The starting design is a nanobody modelled against a bacterial protein with a phosphotyrosine protein phosphatase I domain. It sits on a surface made mostly of loops, which it meets with all three of its complementarity-determining regions (CDRs) and part of its framework.

Target sequence: MPAPSASRVVFLCTGNICRSPLAEALARQKLGATGLSFSSAGLEAPAGHPASRSSVEYALAKGAELAEHASQPVTAGLLADTAWVIGMTRSHAAIFRSRWGRVYDGAIGVLGLPGVDLAGRTHTPDDTVEVDDPYGRDRDAYFACGDQIDHLLARWADTFTALSRASRDAAQGESG

Starting nanobody: EVQLVESGGGLVQAGGSLRLSCVASGIFIEGHILAWYRQPPGNERDWVATIEDPLTDDADSVKGRFTVSRDNAKNTLYLQMNSLEPEDTATYYCWDFMGAIWGQGTLVTVSS

The two are predicted to dock like this:
Amino acid sequence: MPAPSASRVVFLCTGNICRSPLAEALARQKLGATGLSFSSAGLEAPAGHPASRSSVEYALAKGAELAEHASQPVTAGLLADTAWVIGMTRSHAAIFRSRWGRVYDGAIGVLGLPGVDLAGRTHTPDDTVEVDDPYGRDRDAYFACGDQIDHLLARWADTFTALSRASRDAAQGESG
Amino acid sequence: EVQLVESGGGLVQAGGSLRLSCVASGIFIEGHILAWYRQPPGNERDWVATIEDPLTDDADSVKGRFTVSRDNAKNTLYLQMNSLEPEDTATYYCWDFMGAIWGQGTLVTVSS
């Protein structure tokens, strides 16, 4: 079970080099004042690989830091303090739930469905916005992907603000 | 059936060179992001070098000594390793990000 003050948000894609690192960097830039810890991981990601160069270029153009990214797989250690795992697509969320649902107690979401916890749900709406893989496409495709992630993250602000408040309240209760 | 098969490993003296190959079958590698990793004895796999056309990137520990390349007509990824050091001793693996598949590995031993 996550700690009562769990405050990590993990963005998830397959390789952790194109989409989820961008989501992490943009969230850290836009929502860093929340005090939440933003991270990313991949369902099929060997450790230690830098982000795709086009993703790094996009992040730089937005003033976000991604040049130091190192890919990582999902691990029990990463999940122990994690309140949200957010896939770029419905498939990411479904595969994660299938593999990790028995040991992960936090919320599971899709970036295109802001604030909706899919744990315990059997159906994700057919019109859920999905962040398509830009892999193998040109720079414009990567930049369109980045813009999509940026716009979707803005719609998570209320959810992350509520999480930040709840996490701080739990931590302060322990001090009394 | 998709396979990646590494070859070219062996015993070499420090300061020497080797060229590793990774031949793909069951899939065409043109356009893929392909990487070399290595696993030193008793350690985790570490990233070595990646080719993401038209660019390559390599880890600091091998910077300037190793060169990754590909030959799409032969469906093969290469790693040219120069100025080898005993610390380069490892099993070397190729990885295809699109296929999410490893090769079987080829052992490189660098003697002092």

Residues are numbered sequentially along each chain, not by an antibody scheme. CDR1 lies against the target's Ile17 and Tyr135, and CDR2 against its His49 and the helix residue Arg53. CDR3 spans the target's Ile17, Glu44, Pro46, His49 and Tyr135. From the framework, Tyr37 and Trp102 rest on the target's Pro46, and Trp47 on its His49 and Pro50.

All structures and outcomes here are computed predictions, not measurements. Each variant adds mutations to the template, the best design so far, and is compared with it.

## Variant 1: positions 33 and 95

Ile33 in CDR1 goes to Met, and Trp95 in CDR3 to Tyr. Ile33 packs against the target's Ile17 and Tyr135, with a backbone hydrogen bond to the latter, while Trp95 lies on the target's Pro46.

The variant ranks about level with the template, which stays. Both replacements keep the old contacts. Tyr95 adds a hydrogen bond to the backbone of the target's Glu44, and the binder's Glu52 meets the target's Tyr135. Similar side chains seem able to do similar work, and extra contacts need not bring a gain.

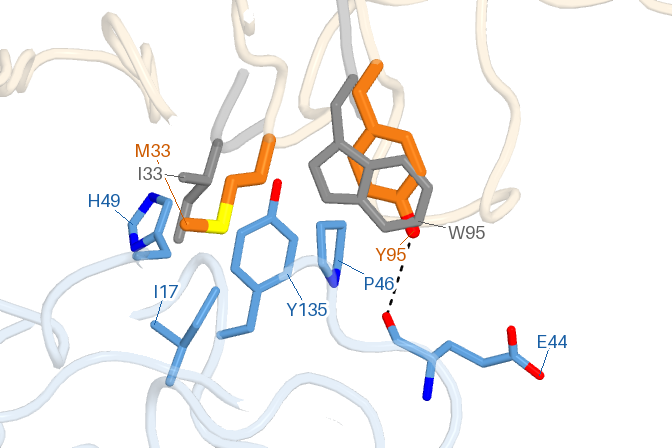
Ile33 to Met and Trp95 to Tyr near the target's Ile17, Pro46 and Tyr135, with old side chains gray, new ones orange and target residues blue. Each close-up shows one of several predicted models, with close polar atoms joined by dashes; some don't hold up in repeat predictions, and the text doesn't count them.

## Variant 2: positions 55 and 99

Leu55 in CDR2, which packs on the target's Arg53, becomes Tyr. Gly99 in CDR3, which has no lasting target contact, becomes Ala.

Predicted binding is stronger, and this becomes the template. Tyr55 still lies against Arg53, Ala99 makes no steady contact, and the binder's Trp95 now touches the target's Glu44. An aromatic ring can pair well with arginine's flat, charged end, and alanine may stiffen the loop, but either mutation could be responsible.

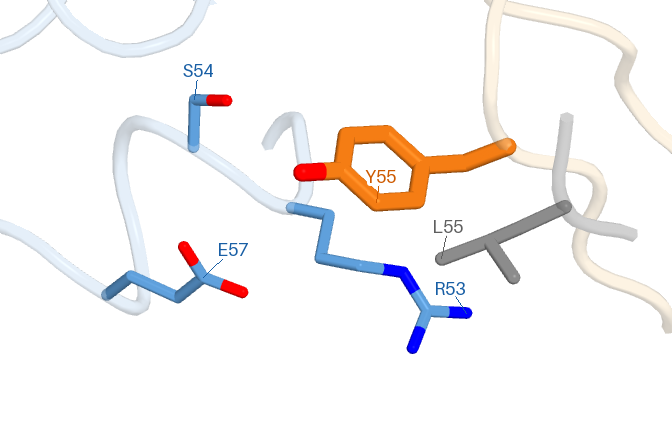
Leu55 to Tyr beside the target's Arg53, Ser54 and Glu57.

## Variant 3: positions 31 and 97

Gly31 to Arg is paired with Phe97 to Leu. Gly31 in CDR1 only grazes the target's Tyr135 and Gly136, whereas Phe97 in CDR3 packs against its Ile17 and His49.

This pair ranks lower and is dropped. Arg31 hardly reaches the target. Leu97 keeps Ile17 but trades His49 for Tyr135, and the binder's Trp95 takes over from Ile33 in touching the target's Ile17. Leucine may fill this space less well than a ring, though the arginine could also contribute.

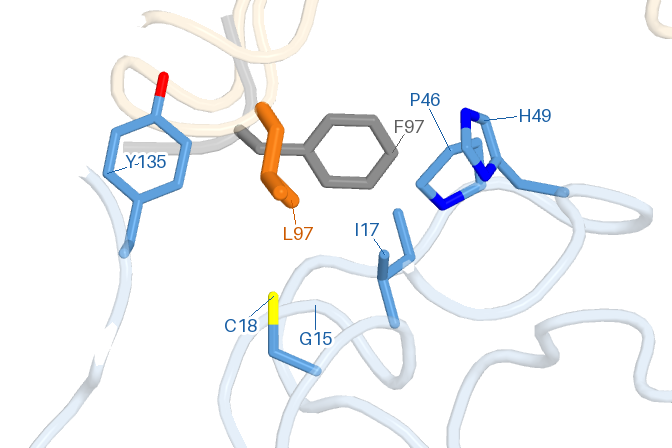
Phe97 to Leu among the target's Ile17, His49 and Tyr135.

## Variant 4: position 58

Asp58 in CDR2, which has no steady contact with the target, changes to Tyr.

Predicted binding is essentially unchanged, so the template stands. Tyr58 finds no partner either, although the binder's Asp57 forms a salt bridge with the target's Arg53. The ring is probably too far away to matter.

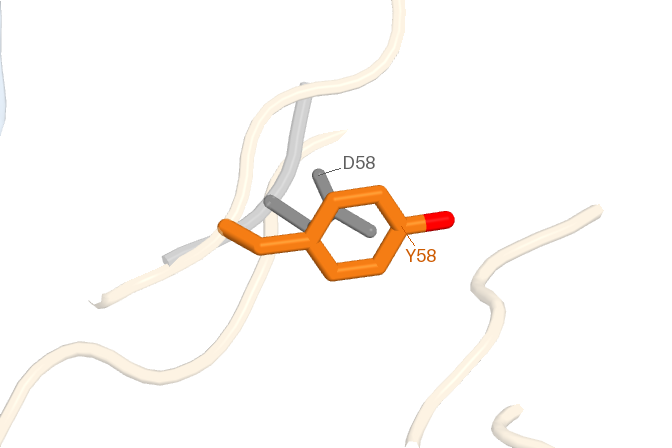
Asp58 to Tyr, with no target residue close enough to be drawn.

## Variant 5: positions 33 and 97

Ile33 and Phe97 both become Lys. Between them they cover the target's Ile17, His49 and Tyr135.

The variant ranks far lower and is discarded. No reliable pose emerges, so its contacts cannot be read. A likely cause is the placing of two positive charges on a largely nonpolar patch, where they would shed water with little in return.

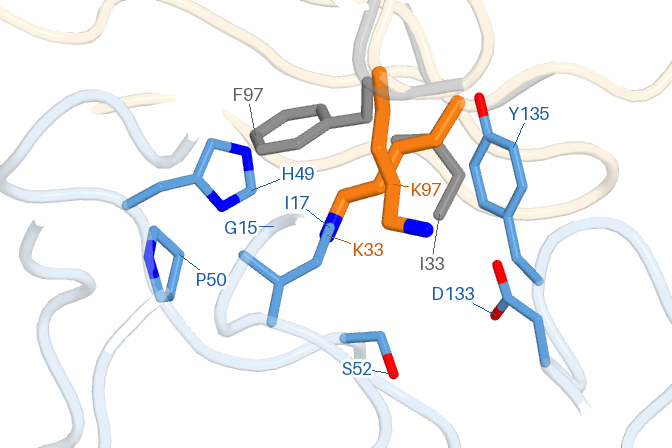
Ile33 to Lys and Phe97 to Lys, laid onto the earlier design's pose near the target's Ile17, His49 and Tyr135.

## Variant 6: positions 31, 50 and 56

Gly31 goes to Leu, and Thr50 and Thr56 in CDR2 each go to Ile. Gly31 skims the target's Tyr135 and Gly136. Thr50 packs on and hydrogen-bonds to the target's His49, and Thr56 makes a backbone hydrogen bond with its Arg53.

Predicted binding is much weaker, and the template is kept. The complex cannot be modelled with confidence. Isoleucine lacks the hydroxyl that Thr50 offers His49, which is one plausible cause among three simultaneous changes.

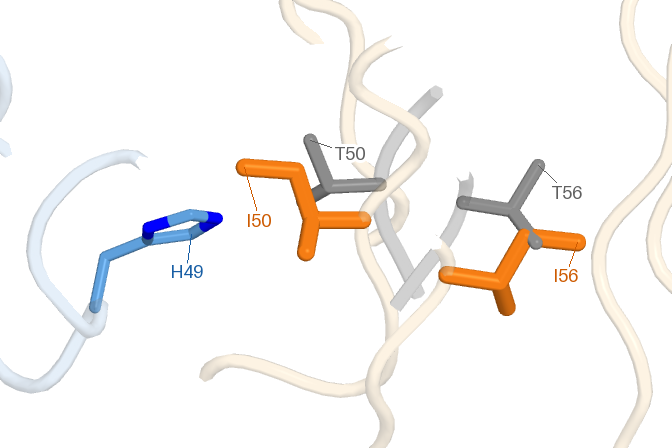
Thr50 to Ile and Thr56 to Ile, shown with the target's His49.

## Variant 7: positions 31 and 52

Here the mutations are Gly31 to Glu, at the fringe of the target's Tyr135 and Gly136, and Glu52 to Leu, replacing a CDR2 residue that rests on the target's Ser52.

The template ranks higher and remains in place. Leu52 spreads across the target's Ile17, Ser52 and Tyr135, while Glu31 stays peripheral. The backbone hydrogen bond to Tyr135 shifts from the binder's Ile33 to His32. Wider packing may come at the cost of displacing CDR1, though the contacts do not settle the cause.

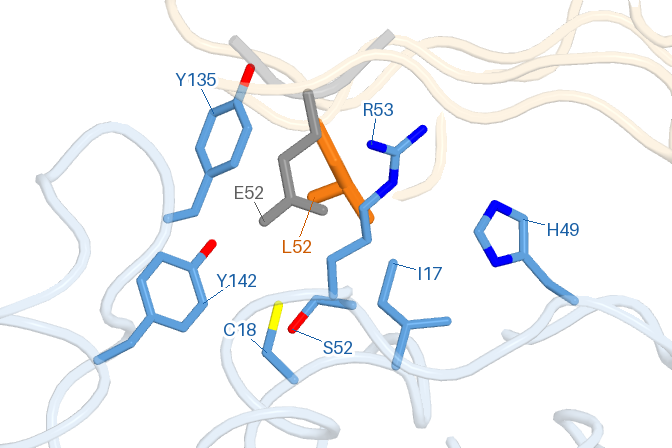
Glu52 to Leu near the target's Ile17, Ser52 and Tyr135.

## Variant 8: position 32

His32 in CDR1, which lies against the target's Tyr135, is mutated to Glu.

Predicted binding becomes much stronger, making this the new template. Glu32 keeps the packing and adds a hydrogen bond to Tyr135. Elsewhere, the binder's Glu52 gains a hydrogen bond to the target's Ser52, and Trp95 leaves the target's Glu44. With a single mutation the credit is clear. Glutamate probably suits the site because its carbon chain can lie along the ring while its carboxylate accepts a hydrogen bond.

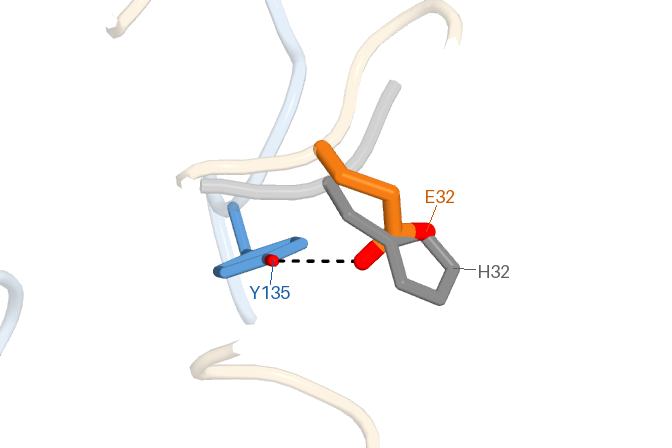
His32 to Glu beside the target's Tyr135.

## Variant 9: positions 50, 54 and 57

CDR2 takes three mutations: Thr50 to Ser, Pro54 to Ser and Asp57 to Ile. Thr50 packs on and hydrogen-bonds to the target's His49, Pro54 has no steady partner, and Asp57 just brushes the target's Pro50.

The result ranks higher, and all three are carried forward. Ser50 preserves both interactions with His49, Ser54 makes no lasting contact, and Ile57 packs on Pro50. The binder's Tyr37 and Glu52 gain hydrogen bonds to the backbone of the target's Ala47 and Arg53, respectively. Glu52 gives up its bonds to the target's Ser52 and Tyr142, as Trp47 does with the target's His49. A nonpolar side chain on proline is a plausible source of the gain, but it is not tested alone.

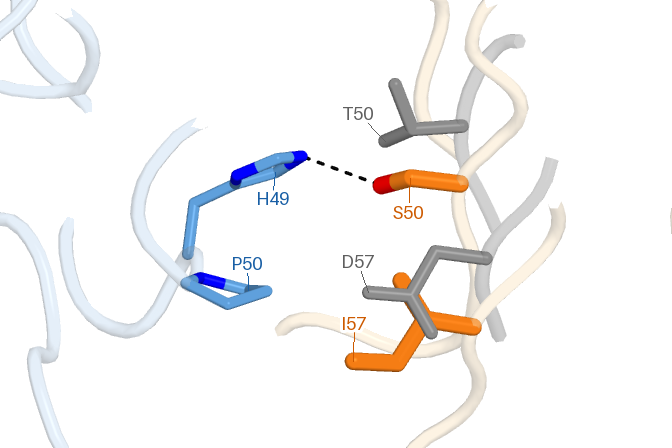
Thr50 to Ser and Asp57 to Ile next to the target's His49 and Pro50.

## Variant 10: positions 31 and 50

Gly31, in faint contact with the target's Gly136, becomes Asn. Ser50, packed against and hydrogen-bonded to the target's His49, becomes Gln.

This variant falls far down the ranking and is set aside. Asn31 remains marginal, and Gln50 touches His49 without the hydrogen bond. Glutamine is polar, but perhaps too long to bond where serine and threonine do. The loss of glycine may matter too.

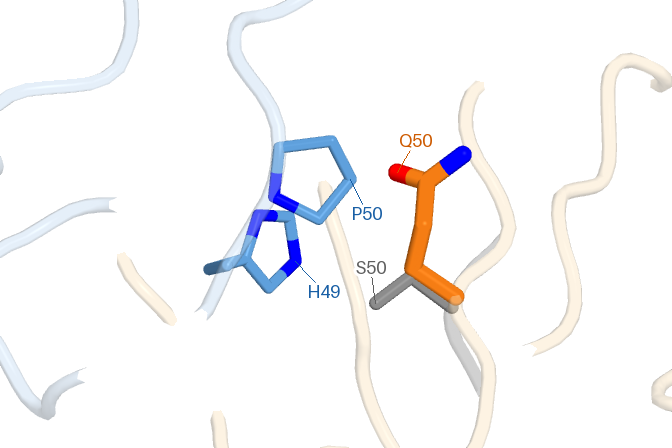
Ser50 to Gln by the target's His49 and Pro50.

## Variant 11: positions 32, 50 and 57

The mutations are Glu32 to Asp, Ser50 to Thr and Ile57 to Gly. Glu32 and Ser50 pack on and hydrogen-bond to the target's Tyr135 and His49, respectively, and Ile57 covers its Pro50.

Predicted binding is far weaker, so none is kept. Thr50 retains serine's contacts, but Asp32 scarcely reaches Tyr135 and Gly57 loses Pro50. The binder's Tyr37 also loses its bond to the target's Ala47. The two shortened side chains are the likely causes: aspartate has glutamate's charge without its reach.

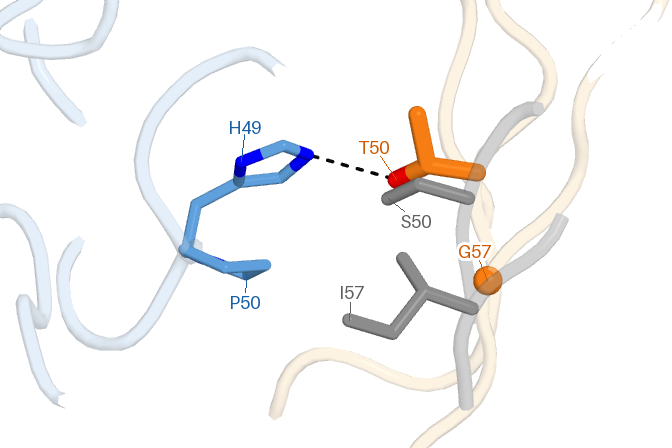
Ser50 to Thr and Ile57 to Gly near the target's His49 and Pro50.

## Variant 12: positions 32 and 95

Glu32 to Ser accompanies Trp95 to Phe. Glu32 holds the target's Tyr135 by packing and a hydrogen bond, and Trp95 rests on its Pro46.

The variant ranks lower, leaving the template as it is. Phe95 still meets Pro46, now joined by the binder's Phe97, but Ser32 makes only glancing contact with Tyr135. This again suggests that length matters at position 32, although the smaller ring at 95 may share the cost.

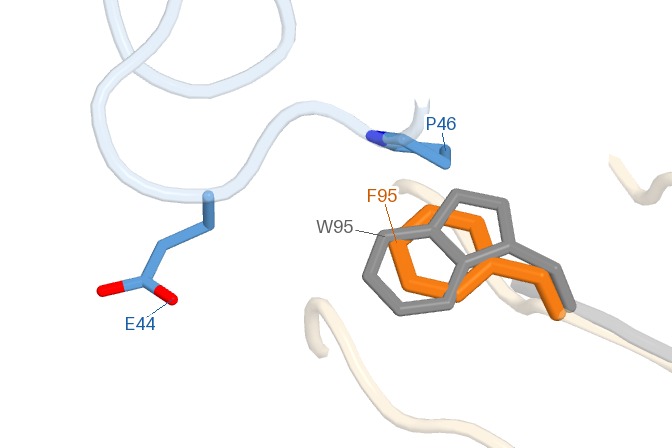
Trp95 to Phe beside the target's Glu44 and Pro46.

## Variant 13: positions 95 and 97

Trp95 and Phe97 are both replaced by Met. Trp95 lies on the target's Pro46, and Phe97 on its Ile17, His49 and Tyr135.

Predicted binding weakens sharply, and the pair is dropped. Met95 keeps Pro46, while Met97 touches Ile17, Pro46 and His49 but no longer Tyr135. The contacts change little for so large a loss. Flexible chains presumably fit less snugly than rigid, flat rings.

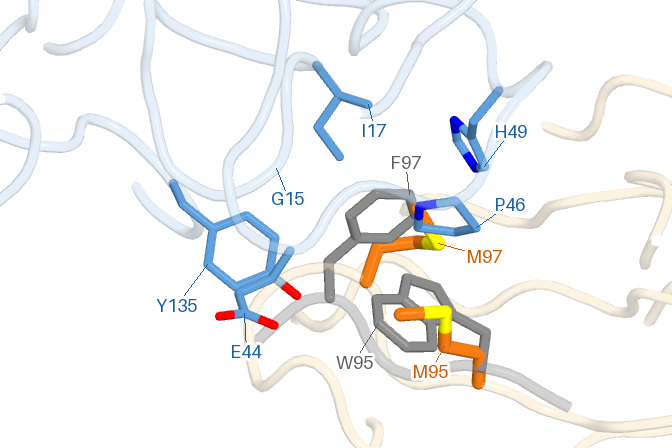
Phe97 to Met and Trp95 to Met among the target's Ile17, Pro46, His49 and Tyr135.

## Variant 14: positions 97 and 100

Phe97 and Ala100 in CDR3 each become Gly. Phe97 contacts the target's Ile17, His49 and Tyr135, and Ala100 its Glu44.

The variant ranks far below the template and is not kept. Gly97 makes only a backbone hydrogen bond to Tyr135, and Gly100 has no steady contact. The binder's Trp95 picks up the target's Ile17 and His49, while Ile33 loses Ile17. The neighbours appear to rearrange around a gap they cannot fill.

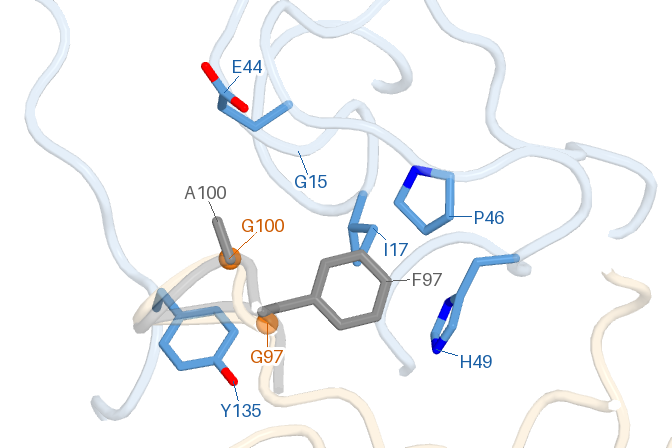
Phe97 to Gly and Ala100 to Gly near the target's Ile17, Glu44, His49 and Tyr135.

## Variant 15: positions 33, 55 and 100

This variant combines Ile33 to Leu, Tyr55 to Trp and Ala100 to Glu. Ile33 packs on the target's Ile17 and Tyr135 and bonds to the latter through its backbone. Tyr55 lies on the target's Arg53, and Ala100 on its Glu44.

Predicted binding is much weaker, and the template holds. There is no trustworthy pose to inspect. Glu100 would put a negative charge beside the target's Glu44, making repulsion a reasonable guess, but either change of shape could also interfere.

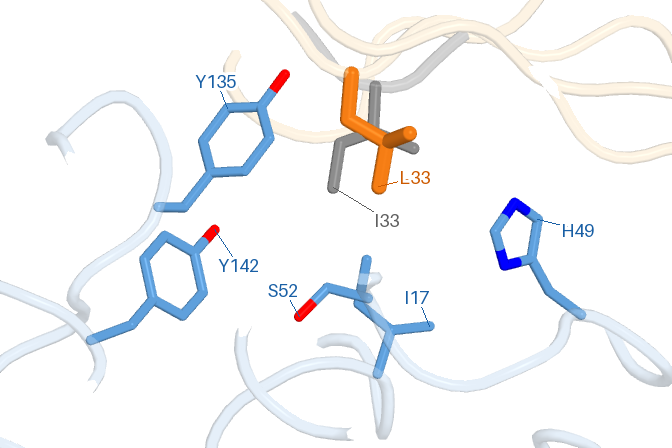
Ile33 to Leu near the target's Ile17, His49 and Tyr135.

## Variant 16: position 97

Phe97, packed against the target's Ile17, His49 and Tyr135, goes to Gly with no other change.

It ranks far lower and is discarded. Gly97 only grazes Tyr135. As in variant 14, the binder's Trp95 picks up the target's Ile17 and His49, and Ile33 loses Ile17. Removing this ring is therefore enough for a large predicted loss, probably because it both covers the target and supports its neighbours.

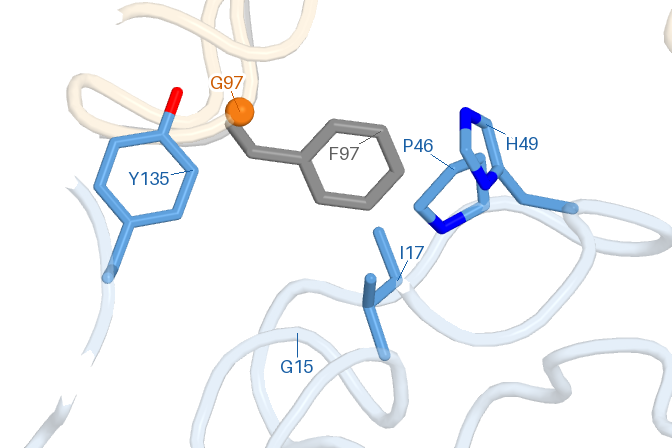
Phe97 to Gly among the target's Ile17, Pro46, His49 and Tyr135.

## The final design

The best design is variant 9, which ranks far above the start and has a confidently predicted interface. It carries His32 to Glu, Thr50 to Ser, Pro54 to Ser, Leu55 to Tyr, Asp57 to Ile and Gly99 to Ala.

Final nanobody: EVQLVESGGGLVQAGGSLRLSCVASGIFIEGEILAWYRQPPGNERDWVASIEDSYTIDADSVKGRFTVSRDNAKNTLYLQMNSLEPEDTATYYCWDFMAAIWGQGTLVTVSS

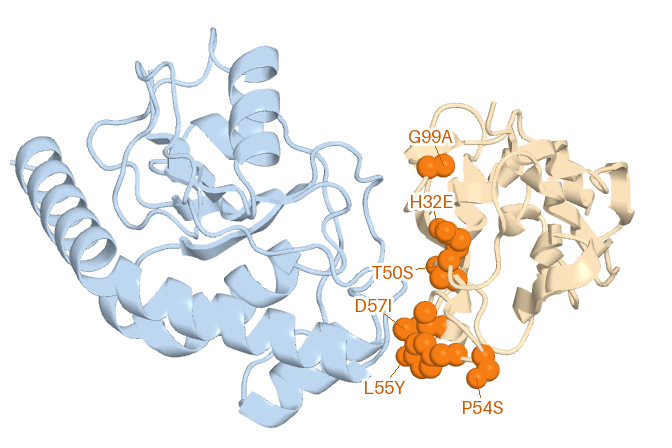
The final complex, with the target pale blue, the binder pale orange and side chains that differ from the start as orange spheres.

## What the target wants

The clearest preferences, each backed by a single mutation, are for Phe97 against the target's Ile17, His49 and Tyr135, and for Glu32, long enough to pack on and hydrogen-bond to Tyr135.

On the less certain evidence of combined mutations, the predictions favor a nonpolar residue at binder position 33, a ring at 95 over the target's Pro46, and a small hydroxyl side chain at 50 for its His49. They also lean toward Tyr55 on the target's Arg53 and Ile57 on its Pro50. The framework's Tyr37, Trp47 and Trp102 line the interface but are never varied.

The predictions disfavor shortening position 32, removing the ring at 97, placing lysines on the nonpolar patch and, tentatively, setting an acid beside the target's Glu44. Gly31 is safest left alone, since every variant that replaces it ranks lower, though always with other mutations present.